The target was NAC domain-containing protein 79-like from Rubiaceae, possibly a single domain of it. Its binding site combined a helix bearing exposed aromatic side chains with neighbouring loops and strands rich in acidic residues.

Target sequence: MRFRPTDEELIRDYLRLRFWDLPITPAGIINDENVYNYPPDLLRKRWCGHDDRRMYFFTNLEMKDKSIINARHSVGEVGYWKATQAQAKITKNHPTLGTKTPLSYYKFVLDKNGKKVGRKQNWLMQEYTLPDNRSLDGELVLCVVYSHEKGKKKLPS

Starting nanobody (VHH): EVQLVESGGGLVEAGGSLRLSCVASGLIKSIKIMAWFRQVPGQEREFVSHISLKSSVPYYADSVKGRFTISRDNAKNAMYLQMNELKPDDTAVYYCAAPATWRNSTGTTIWKKFWGQGTQVTVSS

The predicted pose of the binder on its target:
Amino acid sequence: MRFRPTDEELIRDYLRLRFWDLPITPAGIINDENVYNYPPDLLRKRWCGHDDRRMYFFTNLEMKDKSIINARHSVGEVGYWKATQAQAKITKNHPTLGTKTPLSYYKFVLDKNGKKVGRKQNWLMQEYTLPDNRSLDGELVLCVVYSHEKGKKKLPS
Amino acid sequence: EVQLVESGGGLVEAGGSLRLSCVASGLIKSIKIMAWFRQVPGQEREFVSHISLKSSVPYYADSVKGRFTISRDNAKNAMYLQMNELKPDDTAVYYCAAPATWRNSTGTTIWKKFWGQGTQVTVSS
């Protein structure tokens, strides 16, 4: 049994409910965690969910956490998330239900000259927002974090 | 620190109209969104509509689309819900709600949701 909500379901049935402190069924299926405080490897240790391939978090964004240029979002001094595409609208025959932004994780490493550079990792994120402006400090977002394994394997049928 | 006061509820025949008002006071600069919810006794509160104060973009639950219109008057710090083509199923206590975000004296971000007392809407056949 897989937990795989659609983009619309994530906004309507999870993010909006959590934003208004309304009950989510089942309770605890999405964890409260600031994903930008930890590298993805540590996020996996902190996450308690049913699907080991995707982690779902509610995050309250701070103004310092919103990237102005290239939508970069630092994770301490160890790495950063960088937007790979512009924010996309999520619609269903109506005005926009919300938006989503894809990000990739980069880890800081040293090059030949000892200079810090970002090395892209196999960690991806989708960040979902409600259809209000993002000027609010502490804006609640929903983050879906997952990785791609090299030499992909098919699931048993 | 934010107070929300609803008004405009009452008894109306099916097919009729009502206009709800919500006036906000207190730390109103910390409010970016205002919303309407409704509740039938014994049920969870149901989302009805919200409006972004910056963009004025409204959003509606499927059950009220095309019949209800949310609007705002920034000069009066007021939000309205125009309810048309009312049905008996719209009978509920209607609540105004607003989230507020601010920084306290130590720089910590505070997040709190404020609710009004509710106003009864009753739709008779």

All structures and binding outcomes described here came from computational prediction and were not measured. Numbering is sequential along each chain and follows no antibody scheme.

At the start, binder A35, F37, A97 and P99 surrounded target W20, while CDR2 and CDR3 reached target D132 and D137, respectively. Each round made swaps in the template, the best binder design up to that point.

## Round 1: A97F, R103V

In CDR3, A97 rested against target W20, and R103 formed a salt bridge with target D137. The variant ranked lower and was dropped. No reliable pose emerged, so crowding at W20 and loss of the charge pair were only possible explanations.

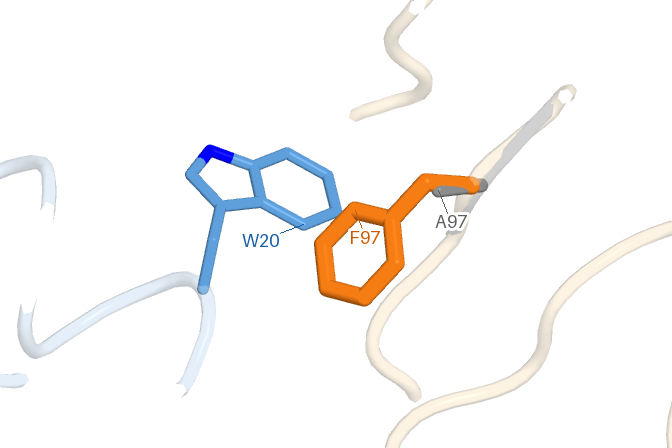
A97F beside target W20, overlaid on the earlier pose, with the old side chain gray, the new one orange and the target blue. Dashes in these pictures mark polar contacts in a single prediction; the discussion ignores those that don't recur across predictions.

## Round 2: K32V, W111Y, K113Y

K32 in CDR1 contacted target L136. In CDR3, W111 grazed target F19, N60, G138 and E139, while K113 hydrogen-bonded to the F19 backbone and paired with target D21. Computed binding went down, and the template stood. The variant could not be placed with confidence. Tyrosine cannot replace lysine's salt bridge, but any of the swaps could have been responsible.

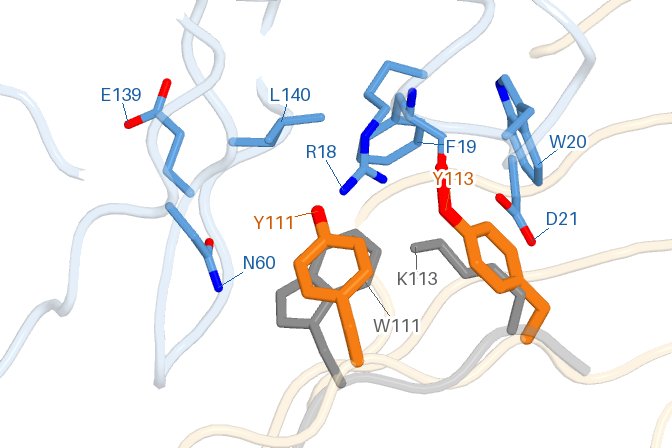
K113Y and W111Y with target F19, D21, N60 and E139.

## Round 3: I33E, K113R

I33 in CDR1 lightly touched target W20 and D132, and K113 engaged target F19 and D21. The result was a poorer predicted binder, without a dependable pose, and was discarded. Glutamate may have been unwelcome near acidic D132, or arginine may have fitted less well than lysine.

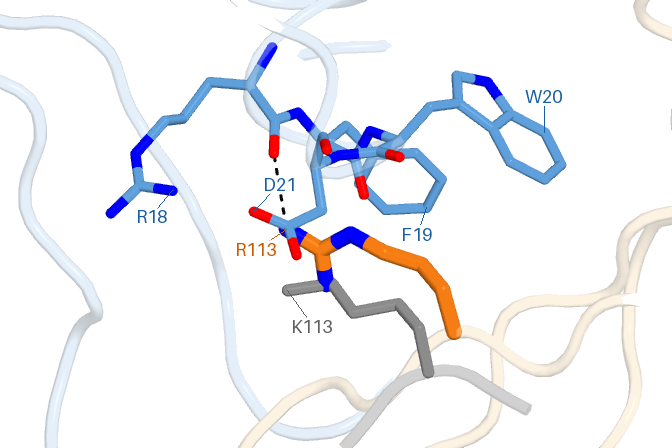
K113R with target R18, F19, W20 and D21.

## Round 4: A35I, K113R

A35 in CDR1 lay against target W20, and its swap was paired with the same change beside target F19 and D21. This variant ranked below the template and was set aside. Its placement was uncertain. Isoleucine may have crowded W20, although its effect could not be separated from that of K113R.

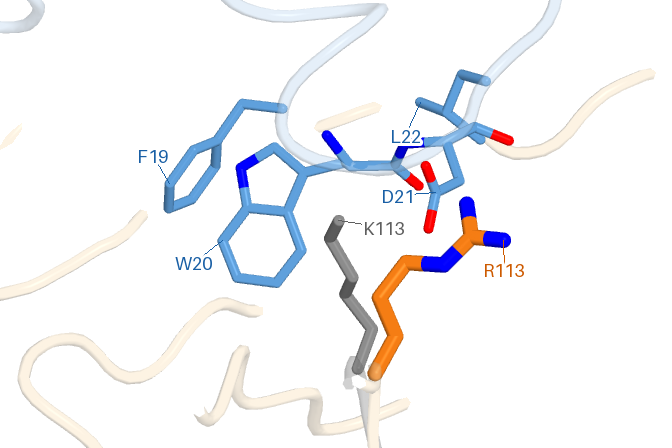
K113R overlaid on the earlier pose, with target F19, W20, D21 and L22.

## Round 5: Y59L

Y59 in CDR2 leaned on target R16 and L97. With leucine, the modelled interface improved, and the variant became the template. L59 kept only the L97 contact, suggesting that a smaller aliphatic group suited this hydrophobic spot. The gain came despite binder D62 approaching the like-charged target E8.

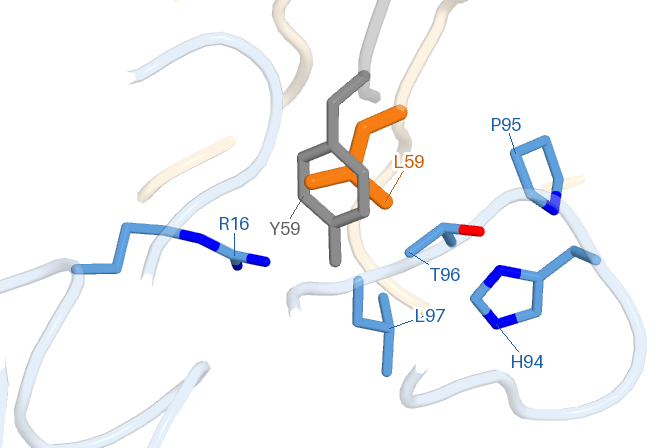
Y59L with target R16, P95, T96 and L97.

## Round 6: A97T

The methyl group of binder A97 sat against target W20. Computed binding fell sharply with threonine, so alanine stayed. No trustworthy pose remained, but this isolated swap suggested that the space beside W20 could not accept even a modestly larger, more polar group.

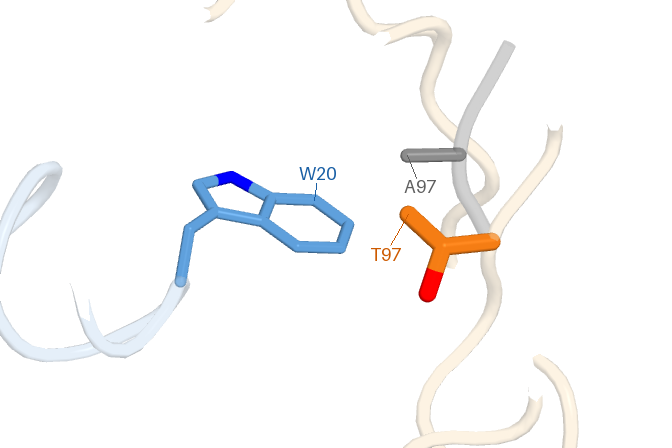
A97T beside target W20.

## Round 7: K32R, V57Q

In the current template, binder K32 only brushed target S135, and V57 in CDR2 brushed target P95. The pair ranked higher and was carried forward. R32 hydrogen-bonded to the target D132 backbone, whereas Q57 remained peripheral. Binder I33 gained contact with D132, while binder S52 and S55 lost interactions with it. The new bond may have helped, but neither swap was tested alone.

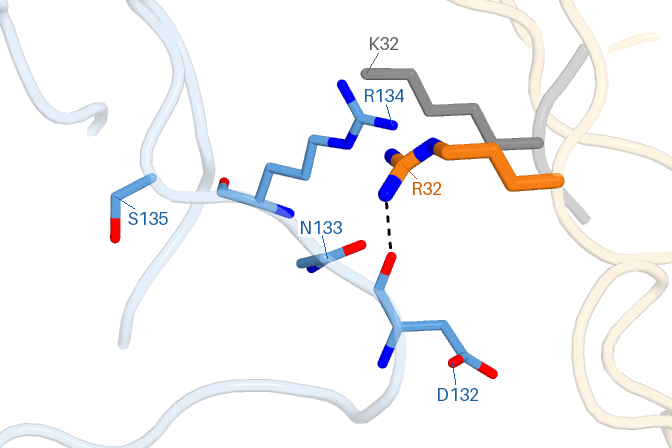
K32R with target D132, N133, R134 and S135.

## Round 8: R32Y, S52T

Binder R32 bonded to the backbone of target D132, and in this comparison S52 in CDR2 also hydrogen-bonded to that residue. The variant was expected to be a stronger binder and replaced the template. Y32 lay against target D132 and R134, although binder I33 lost its D132 contact. T52 kept the hydrogen bond and added packing, plausibly through its extra methyl group. Either swap could have improved the fit to this loop.

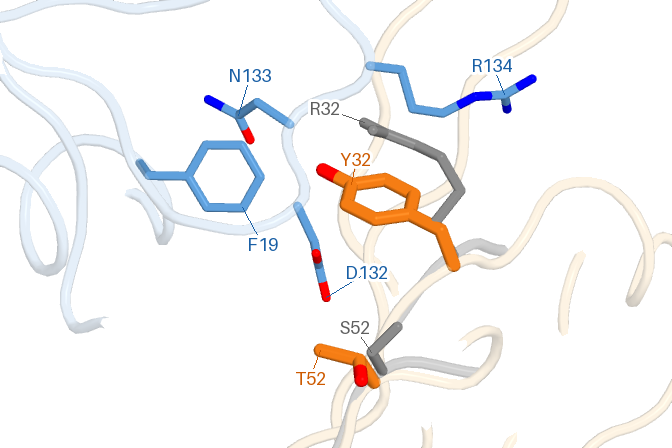
R32Y and S52T with target F19, D132, N133 and R134.

## Round 9: Y32R, T52Y, P99A

Binder Y32 contacted target D132 and R134, T52 bonded to D132, and P99 in CDR3 covered target F19 and W20. Computed binding was essentially unchanged, and the template was retained.

R32 found no stable partner, Y52 met target P131 and D132 without a hydrogen bond, and A99 kept both aromatic contacts. Binder I33 reached the same aromatic pair and binder W115 reached target L22, while binder W111 lost its hold on target D137 to E139. These gains and losses may have cancelled.

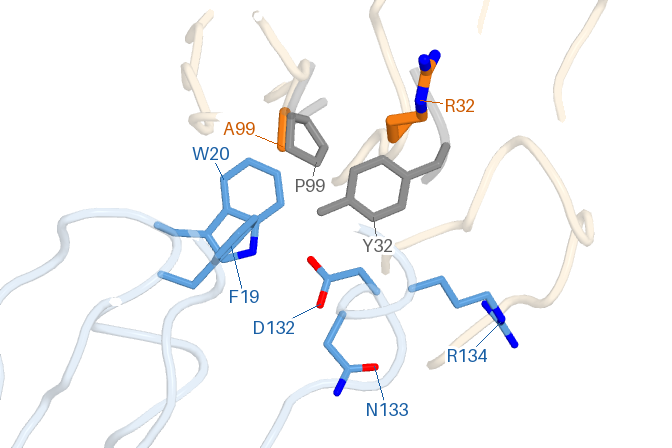
Y32R and P99A with target F19, W20, D132 and R134.

## Round 10: Y32R

Binder Y32, lying against target D132 and R134, was swapped on its own. The modelled interface deteriorated markedly, and the variant was rejected. R32 hydrogen-bonded to target N133, and binder W111 lost contact with target E139. In this background, the new bond apparently did not compensate for the ring's packing.

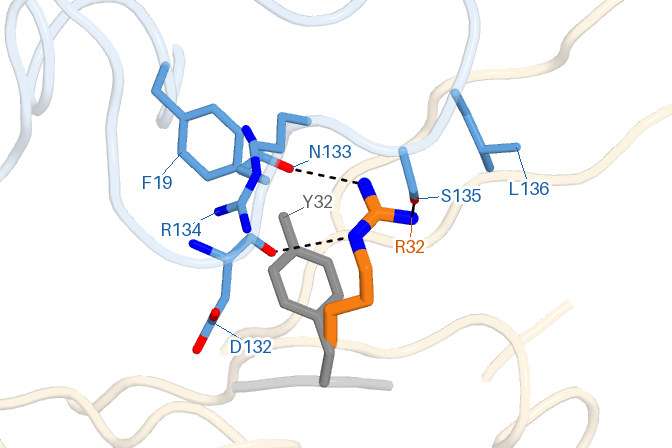
Y32R with target F19 and the loop from D132 to L136.

## Round 11: Y32R, I33V, P99A

Binder Y32 rested on target D132 and R134, I33 had no persistent contact, and P99 met target F19 and W20. This combination was a better predicted binder and became the template.

R32 made no lasting contact, V33 skimmed target W20 and N133, and A99 held both aromatic rings. Binder W115 gained target L22, and binder W111 traded interactions with target D137 and E139 for N133. Since Y32R alone had been costly, the accompanying swaps evidently offset it. Removing proline may have let CDR3 settle differently, as the W115 contact also appeared in round 9, but P99A was not isolated.

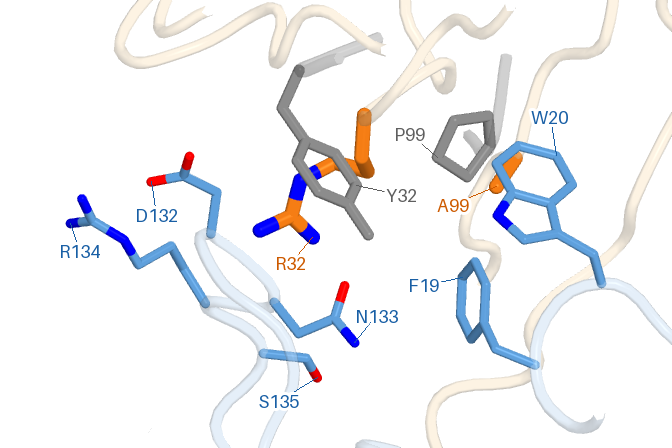
P99A and Y32R with target F19, W20, D132 and N133.

## Round 12: A98W

A98 in CDR3 made only glancing contact with target W20. The variant ranked about level with the template and was not adopted. W98 remained just as marginal, suggesting that its bulk lay outside the interface. Elsewhere, binder S55 lost its bond to target D132, and binder K54 neared the like-charged target R134.

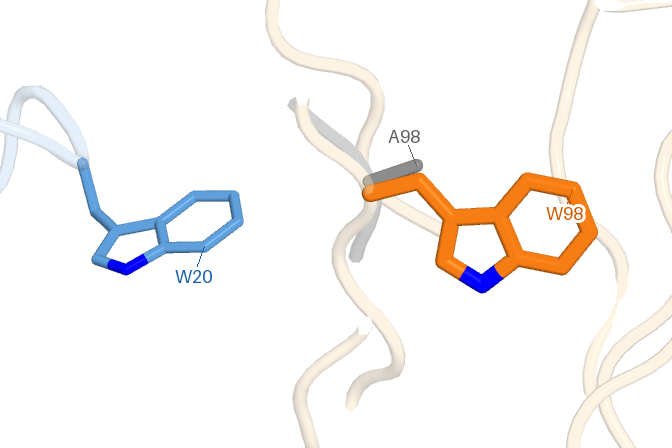
A98W beside target W20.

## Round 13: T108S

T108 in CDR3 sat at the fringe of target D137. The modelled interface neither improved nor deteriorated appreciably, so threonine stayed. Serine touched D137 just as lightly, implying that the methyl group contributed little.

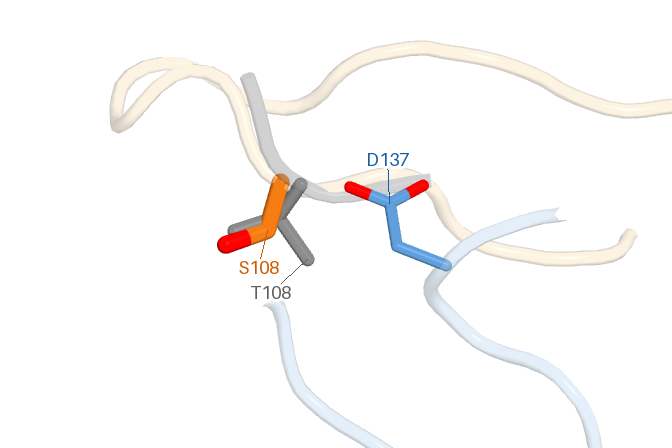
T108S beside target D137.

## Round 14: A97Y, W111L

Binder A97 abutted target W20, while W111 contacted target F19 and N133 and hydrogen-bonded to the target G138 backbone. The variant ranked far lower and was dropped. In an altered pose, Y97 bonded to the W20 backbone and touched target L22, while L111 retained only F19. Bulk at position 97 may have displaced the binder, and leucine lacked the indole's reach and hydrogen-bond donor.

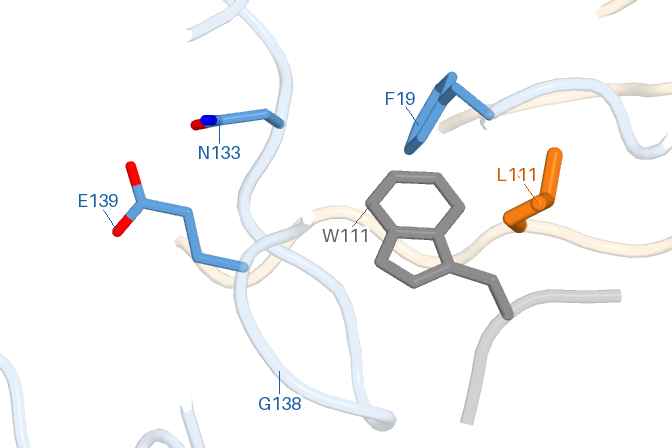
W111L with target F19, N133, G138 and E139.

## Round 15: S55D, A99R, T108I

S55 in CDR2 hydrogen-bonded to target D132, A99 lay on target F19 and W20, and T108 grazed target D137. The variant was expected to be a much weaker binder, and the template was kept. D55 and I108 had no stable contacts, while R99 still met both rings. Binder K113 gained packing against target D21, but binder T52 lost its D132 bond and binder W111 lost target F19 and N133. Repulsion between D55 and target D132, or crowding by R99, could have contributed.

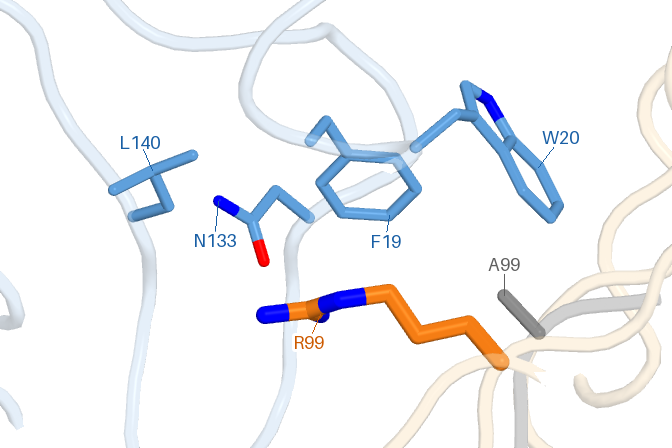
A99R with target F19, W20, N133 and L140.

## Resulting design and target preferences

The best design came from round 11 and carried K32R, I33V, S52T, V57Q, Y59L and P99A. It ranked far higher than the starting nanobody, and its interface was predicted with confidence.

Final sequence: EVQLVESGGGLVEAGGSLRLSCVASGLIKSIRVMAWFRQVPGQEREFVSHITLKSSQPLYADSVKGRFTISRDNAKNAMYLQMNELKPDDTAVYYCAAAATWRNSTGTTIWKKFWGQGTQVTVSS

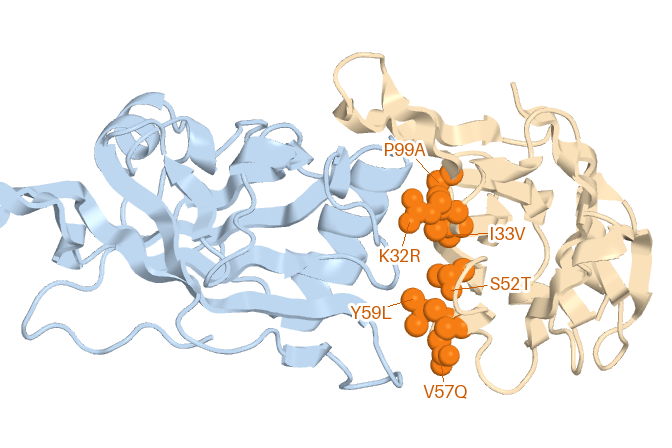
The final complex, with the target pale blue, the binder pale orange and side chains differing from the start as orange spheres.

The predictions favored a close hydrophobic fit around target F19, W20 and L22, with alanines at binder positions 35, 97 and 99 and aromatic side chains at 37, 111 and 115. Binder K113 supplied a positive charge for target D21, the hydroxyls of binder T52 and S55 suited target D132, and leucine at 59 suited target L97. Binder T109 and W111 added hydrogen bonds to target D137 and G138. The preference at binder position 32 depended on the accompanying swaps, while 98 and 108 tolerated the single changes tried.

The predictions argued most clearly against enlarging binder A97. On the less direct evidence of combined swaps, they also disfavored replacing binder W111 or K113, adding bulk at 35 or 99, and placing acidic side chains near target D132.